# Interface mutations in a minibinder against L-threonylcarbamoyladenylate synthase

The starting design was a helical minibinder of 69 residues, modelled against L-threonylcarbamoyladenylate synthase from Fibrobacter sp. All structures and changes in binding were computed, and none was confirmed by measurement.

Target sequence: MMKPERIPLQTVLESTEKLMRVIRSIQAGAVFVYPTETIYGIGGRADLQSVKDRVYKAKNRPPLNPVILIASKRSFFASSGLNFPHAAEDLMKRFWPGLLTIVLPSAQNPEGTAVRVSGHPFIREVFSGLVAPLISTSANLSGQKYSPDPDIIYETFSSSVDFMIDAGPLPPSAPSTVVKISNDNKISLIREGAVSSAEIFRTVS

Starting design: MLDRMTIEQLMAFFVARMLETPGMTPAMIDAHRAARALLRRPERDPALERAFRRAVRAFEREYERARRR

In silico complex, binder last:
Amino acid sequence: MMKPERIPLQTVLESTEKLMRVIRSIQAGAVFVYPTETIYGIGGRADLQSVKDRVYKAKNRPPLNPVILIASKRSFFASSGLNFPHAAEDLMKRFWPGLLTIVLPSAQNPEGTAVRVSGHPFIREVFSGLVAPLISTSANLSGQKYSPDPDIIYETFSSSVDFMIDAGPLPPSAPSTVVKISNDNKISLIREGAVSSAEIFRTVS
Amino acid sequence: MLDRMTIEQLMAFFVARMLETPGMTPAMIDAHRAARALLRRPERDPALERAFRRAVRAFEREYERARRR
């Protein structure tokens, strides 16, 4: 089996040809490791079941544990069957693009769908050629501690992914904060991370 | 036809056409550059939207010419 390519982030940002090849691979259903503002993620096109299945297998993730959908702009979630209560609108205005994940009401998922708009340069660039969100989940095996070392991440997933976008060690960061918002605008904190819960609850009064 | 598309529809159209076109042509590069400029803005930018429409229109004309050969 061929080893997946480790593609330097700067190469993707500076080369139209490399960006185009990465985009075409993602469009074809690649599963890959990539950097975000917080941690390295593993994912691929969220609208392909085969990609989702590969991500879950690669992580040894329980099949009912949800993953986060990530995009460069809110508009990429338009086909995801989401409802946007007023509290969600307020949070999106304040914290997106950024480090807040919002679990929104979803017609397709009774537990809701976790979504985030990221400003990371990789995310902004690849969405120039995508029409659906990417799956995003931490690049570690389920139940194991996340390592920020890109060499460790690569070795962990090298038999499971098509490529890795390698940005070197990422700056230390907490993971995204996760809140859930019901149709009646009730907010539940699921995980406090990089965005403080105090700021979130102040925003939605 | 392209003139009646929303920006979201036009982006999807461009992406599909880009996939069908091997290599990199000047019109494709221009349209891709315009798409990137549009997506880097957090809010709507009518001038960038107009530039993107013009670039995709030029790319589509190039694509159609190449296909007829």
């Amino acid at each position: 089996m061929m080893k997946p390519e480790r593609i330097p982030l700067q190469t993707v940002l500076e080369s139209t040809e490399k960006l185009m090849r990465v985009i075409r691979s993602i469009q074809a259903g690649a599963v890959f490791v990539y950097p975000t503002e917080t941690i390295y993620g593993i994912g691929g096109r969220a609208d392909l079941q085969s990609v989702k299945d590969r991500v879950y297998k690669a992580k040894n993730r329980p099949p009912l544990n949800p993953v986060i959908l990530i995009a460069s702009k809110r508009s990429f979630f338009a086909s995801s069957g989401l409802n946007f209560p007023h509290a969600a609108e307020d949070l999106m205005k304040r914290f997106w693009p950024g480090l807040l994940t919002i679990v929104l009401p979803s017609a397709q998922n009774p537990e809701g769908t976790a979504v985030r708009v990221s400003g990371h340069p990789f995310i902004r660039e690849v969405f120039s050629g995508l029409v659906a969100p990417l799956i995003s989940t931490s690049a570690n095996l389920s139940g194991q501690k996340y390592s920020p070392d890109p060499d460790i991440i690569y070795e962990t997933f090298s038999s499971s992914v098509d490529f890795m976008i390698d940005a070197g060690p990422l700056p230390p960061s907490a993971p995204s904060t996760v809140v859930k918002i019901s149709n009646d605008n009730k907010i539940s904190l699921i995980r406090e991370g990089a965005v403080s819960s105090a700021e979130i609850f102040r925003t939605v009064s | 036809m392209l003139d009646r598309m929303t920006i979201e529809q036009l982006m999807a159209f461009f992406v599909a056409r880009m996939l069908e076109t091997p290599g990199m042509t000047p019109a494709m590069i221009d349209a891709h550059r315009a798409a990137r400029a549009l997506l880097r803005r957090p809010e709507r930018d009518p001038a960038l939207e107009r530039a993107f429409r013009r670039a995709v229109r030029a790319f589509e004309r190039e694509y159609e010419r190449a296909r007829r050969r």

On the binder's first helix, V15, M18 and L19 lay across target M20, Q27, G129 and V131. Binder M18 and the loop residue T21 formed backbone hydrogen bonds with target R24, while binder M24, M28 and H32 gathered around target M20. Further along the second helix, L39 rested on target S128, and R36 and R40 formed salt bridges with target E125. Each new design was made from, and compared with, the best so far, termed the incumbent.

## The first helix

Design 1 combined L19E/P42L. Binder L19 had rested against target Q27, whereas the loop residue P42 had no consistent partner. The variant showed a loss of predicted affinity, and its position on the target could not be assigned reliably. Removing a hydrophobic contact or loosening a proline-restrained loop could each have contributed.

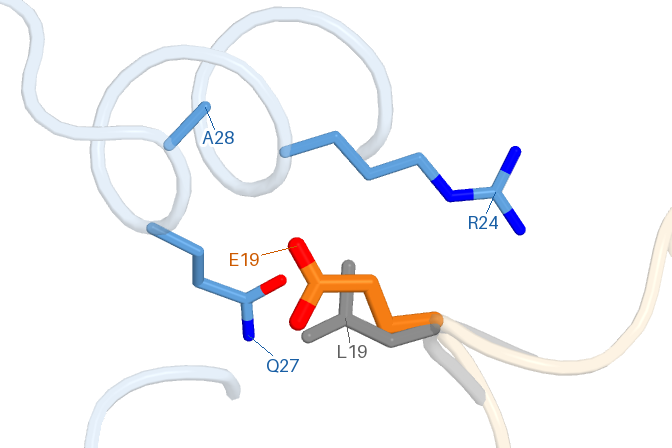
L19E overlaid on the incumbent's pose, with the old side chain gray, the new one orange and target R24, Q27 and A28 blue. In every panel, a dashed line is a polar contact in that particular model; only those that persist from model to model count as bonds in the text.

Design 2 carried M18V, at a residue that had touched target M20 and G129 and bonded to R24. Predicted affinity went up, and the variant became the incumbent. Valine kept the backbone hydrogen bond but gave up methionine's packing. Elsewhere, binder L19 reached target V131 and binder R36 reached target T16, while binder H32 lost target L19. The shorter side chain may have let the helices settle more comfortably.

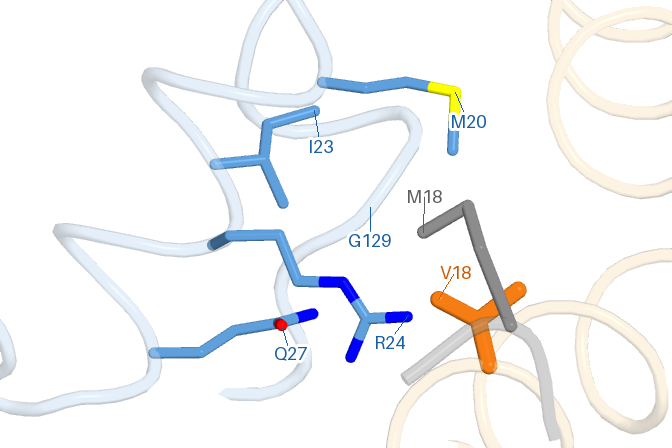
M18V among target M20, I23, R24, Q27 and G129.

## The second helix and the loop before it

Design 3 paired G23M/R40Q. Binder G23, in the loop, had formed a backbone hydrogen bond with target R24, and binder R40 had engaged target E125 and the backbone of L13. Introducing the pair greatly decreased predicted affinity and left no dependable model of the complex. Glutamine cannot form a salt bridge, and methionine disfavors some turns open to glycine, so either could have been responsible.

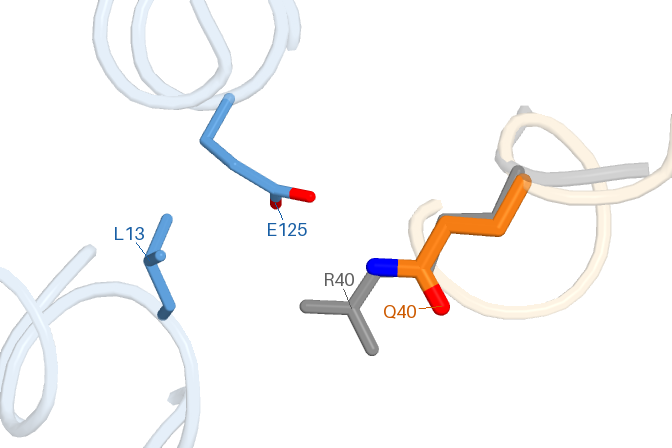
R40Q superimposed on the incumbent's pose, beside target L13 and E125.

Design 4 made the single mutation M28F, where the binder's methionine had leaned on target M20. The effect on predicted binding was strongly unfavorable. No arrangement emerged with confidence, but a rigid aromatic ring plausibly fitted poorly where a flexible chain had lain.

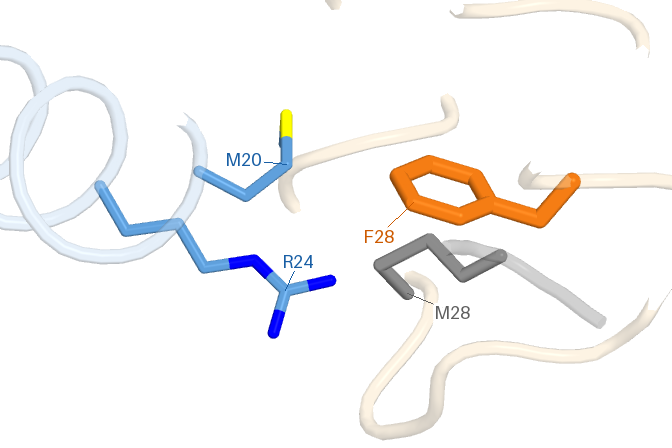
M28F beside target M20 and R24.

Design 5 introduced I29V/R36H. Binder I29 had contacted target E17 and M20. Binder R36 had lain along target T16 and L19, paired with E125, and hydrogen-bonded to T16 and the backbone of V12 and L13. The result was a large loss of predicted affinity, with the binding geometry unresolved. Histidine, shorter and mostly uncharged, probably could not sustain arginine's network, although the smaller valine may also have mattered.

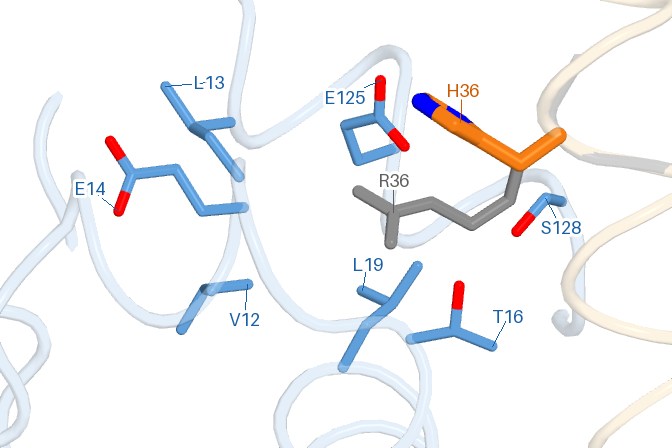
R36H overlaid on the incumbent's pose, near target V12, L13, T16, L19 and E125.

Design 6 reversed a charge with R33E, at a binder residue touching target T16. Predicted affinity stayed about the same, and the incumbent was retained. Glutamate preserved that contact; binder I29 also reached target T16, and binder R36 lost its bond to the target V12 backbone. Charge appeared to matter little at position 33.

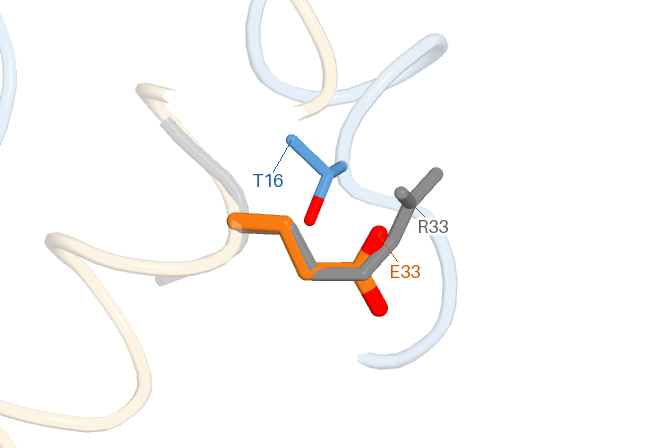
R33E beside target T16.

Design 7 joined G23D/M28Y, replacing the glycine bonded to target R24 and the methionine lying against target M20. These mutations sharply decreased modelled affinity, and the binder could not be placed with certainty. The result agreed with a poor fit for rings at position 28, though losing the loop's glycine offered another explanation.

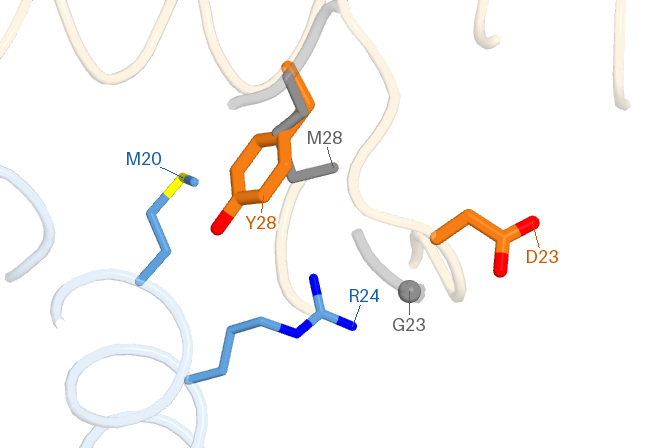
M28Y and G23D with target M20 and R24.

## The helix end and loop around target R24

Design 8 carried L19Y/T21S. Binder L19 had touched target Q27 and V131, and binder T21 had formed a backbone hydrogen bond with target R24. The effect was favorable for predicted binding, and both mutations joined M18V in the incumbent. Tyrosine spread over target M20, I23, R24 and G129, while serine preserved the hydrogen bond. Binder I29 gained target T16, and binder M28 largely withdrew from target M20. The ring's broader coverage was a plausible cause, but its contribution was not separated from serine's.

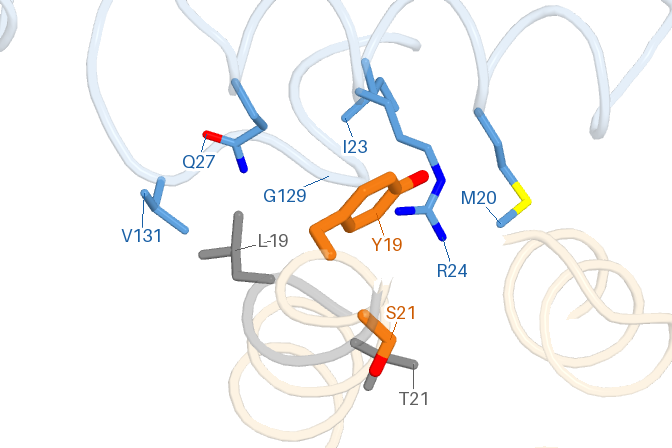
L19Y and T21S among target M20, I23, R24, Q27, G129 and V131.

Design 9 combined Y19L/M28E, exchanging that tyrosine and a methionine that now only grazed target M20 and R24. The variant suffered a large loss of predicted affinity and yielded no trustworthy complex. Because leucine had served in earlier incumbents, suspicion fell mainly on placing a charge beside the hydrophobic target M20, although losing the ring probably added to the cost.

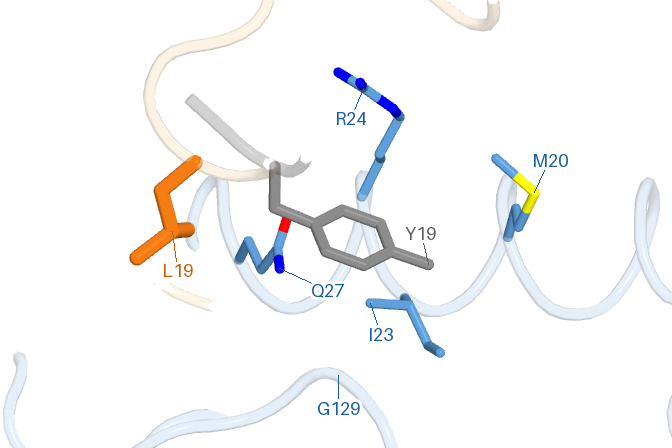
Y19L with target M20, I23, R24, Q27 and G129.

Design 10 altered the loop with S21A/P22R. Binder S21 had made a backbone hydrogen bond with target R24, which binder P22 merely brushed. Predicted affinity fell steeply, and the binder's placement became uncertain. The hydroxyl and the proline may have helped shape the loop, or the new arginine may have repelled target R24.

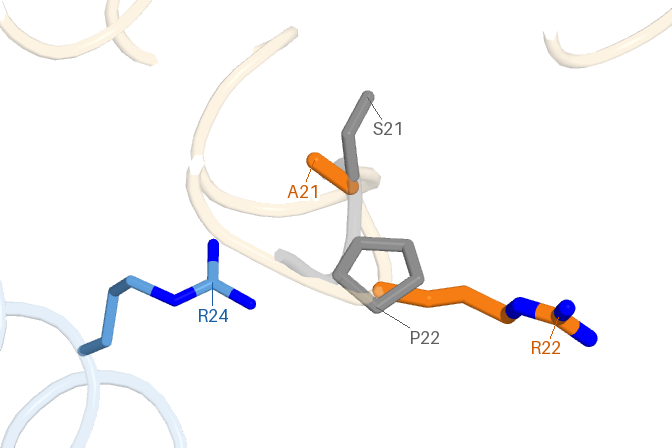
S21A and P22R near target R24.

Design 11 made the reversion V18M, where valine's only steady contact had been its backbone bond to target R24. Restoring methionine decreased predicted affinity. Binder M18 and M28 regained target M20, and binder M24 met target R24, but binder Y19 shifted from target I23, R24 and G129 to Q27. The longer side chain seemed to gain its own contact at its neighbor's expense.

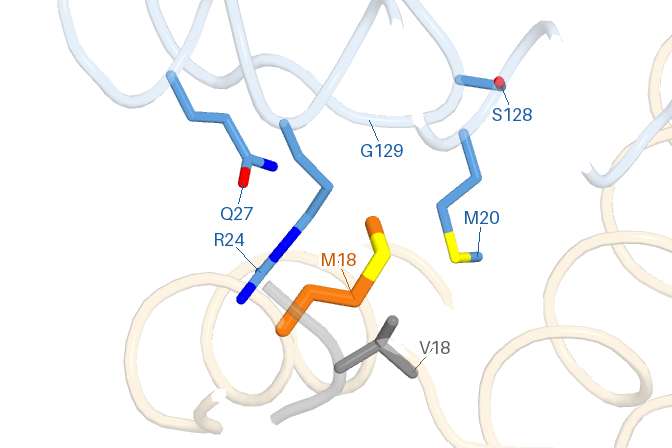
V18M among target M20, R24, Q27, S128 and G129.

## The surface around target M20 and its polar rim

Design 12 brought together Y19E/H32L. Binder Y19 had covered target M20, I23, R24 and G129, while binder H32 had touched target T16, M20 and S128, hydrogen-bonding to the last. The pair proved favorable for predicted binding and passed into the incumbent. Glutamate lay against target Q27 and formed a salt bridge with R45. Leucine gave up the hydrogen bond but extended histidine's packing to target L19 and I23.

Binder M11 also reached target S128, and binder V15 met target L130 and V131, while binder G23, I29 and R36 lost contacts with target R24, M20 and V12, respectively. A better-filled hydrophobic patch and a charge pair at its edge could both have helped. Neither was isolated, and the same glutamate had accompanied a predicted loss in design 1, so its value may depend on context.

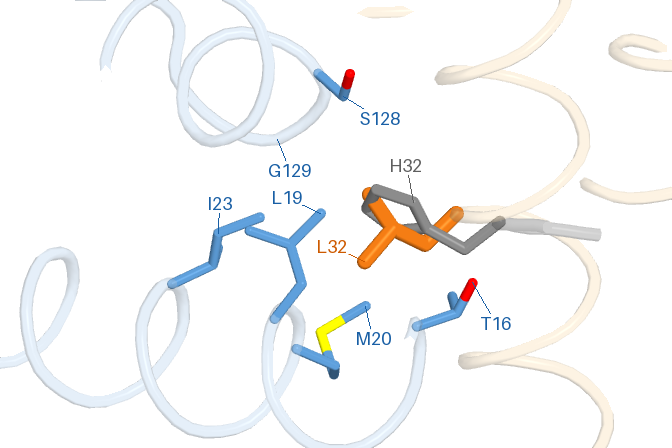
H32L among target T16, L19, M20, I23, S128 and G129.

Design 13 carried A16Q/V18M. Binder A16 had no persistent target contact, whereas V18 now nestled against target M20, R24 and Q27. The variant showed a loss of predicted affinity. Glutamine found no partner, and methionine kept the backbone bond but packed only against target M20. In the loop, binder G23 replaced P22 in bonding to target R24. Given the earlier single mutations, methionine was the likelier cause.

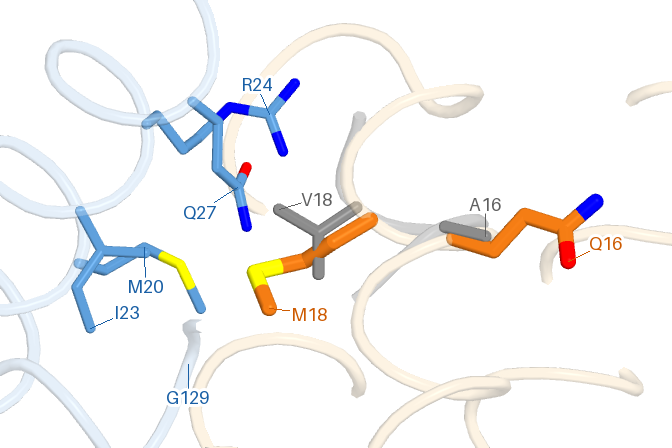
V18M and A16Q with target M20, I23, R24, Q27 and G129.

Design 14 paired M24I/R54E. Binder M24, in the loop, had contacted target E17, M20, R21 and R24, while R54, on the binder's third helix, had no regular partner. Predicted affinity remained essentially level, and the incumbent stood. Isoleucine kept all those contacts except target E17, binder P22 lost its bond to target R24, and glutamate remained unengaged. Another aliphatic residue could apparently do much of methionine's work here.

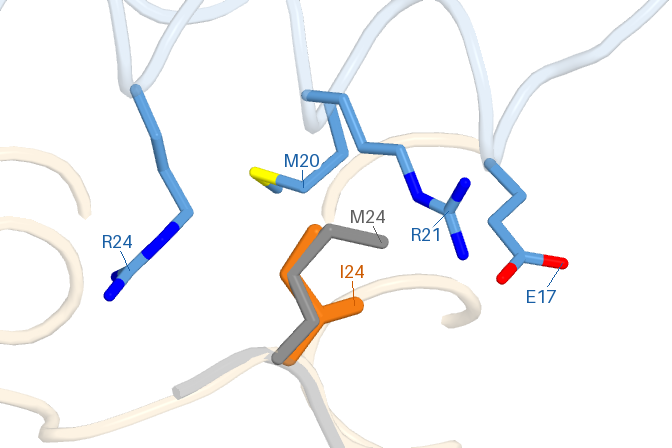
M24I beside target E17, M20, R21 and R24.

Design 15 introduced V18I/E19D. Binder V18 had touched target M20, R24 and Q27, and binder E19 had engaged target Q27 and R45. Together the mutations greatly decreased predicted affinity. Isoleucine retained the backbone bond but packed only against target M20, and aspartate kept the salt bridge but lost target Q27. Binder M11 left target S128, while binder R36 gained packing with target T16. Side-chain size thus seemed to matter even with charge and hydrophobicity conserved, though the two effects were not separated.

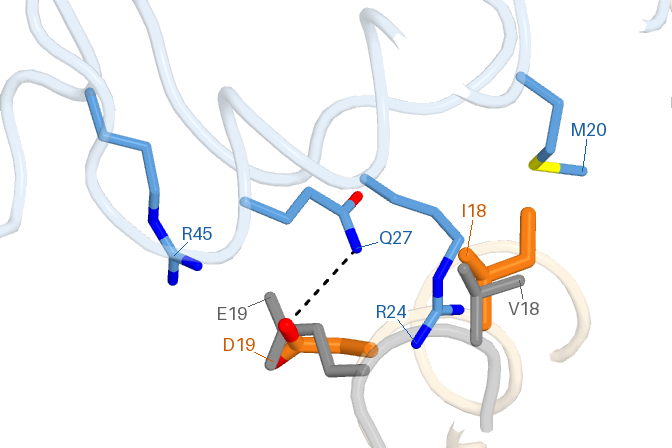
V18I and E19D with target M20, R24, Q27 and R45.

## The interface as a whole

The best design overall was design 12, which carried M18V/L19E/T21S/H32L relative to the start. It was predicted to bind far better than the starting design, with a confidently modelled interface.

Final design: MLDRMTIEQLMAFFVARVEESPGMTPAMIDALRAARALLRRPERDPALERAFRRAVRAFEREYERARRR

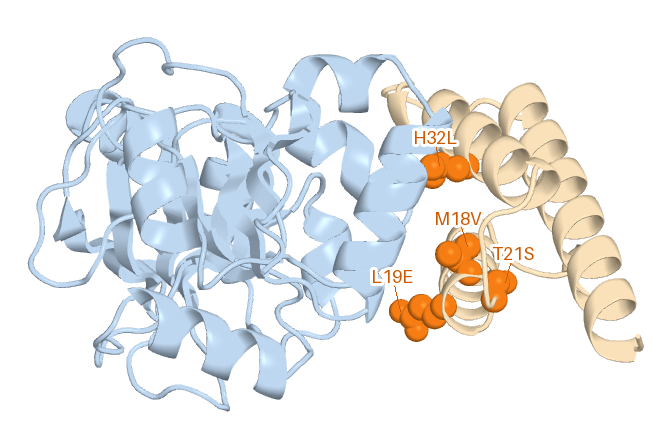
The final complex, with the target pale blue, the binder pale orange and side chains that differ from the start as orange spheres.

The predictions favored aliphatic side chains around target M20: valine at binder position 18, methionine or isoleucine at 24, methionine at 28 and leucine at 32. Valine had the clearest support, from single mutations in both directions. Polar contacts framed this patch, with binder E19 (favored together with L32) facing target R45, binder R36 and R40 facing target E125, and binder S21 and P22 holding target R24 through backbone hydrogen bonds. Binder positions 33 and 54 appeared tolerant of charge reversal.

The predictions argued directly against methionine at binder position 18 and phenylalanine at 28. Paired mutations suggested, less certainly, avoiding tyrosine or glutamate at 28, isoleucine at 18 together with aspartate at 19, replacement of either arginine facing target E125, and disturbance of the binder loop's serine, proline and glycine.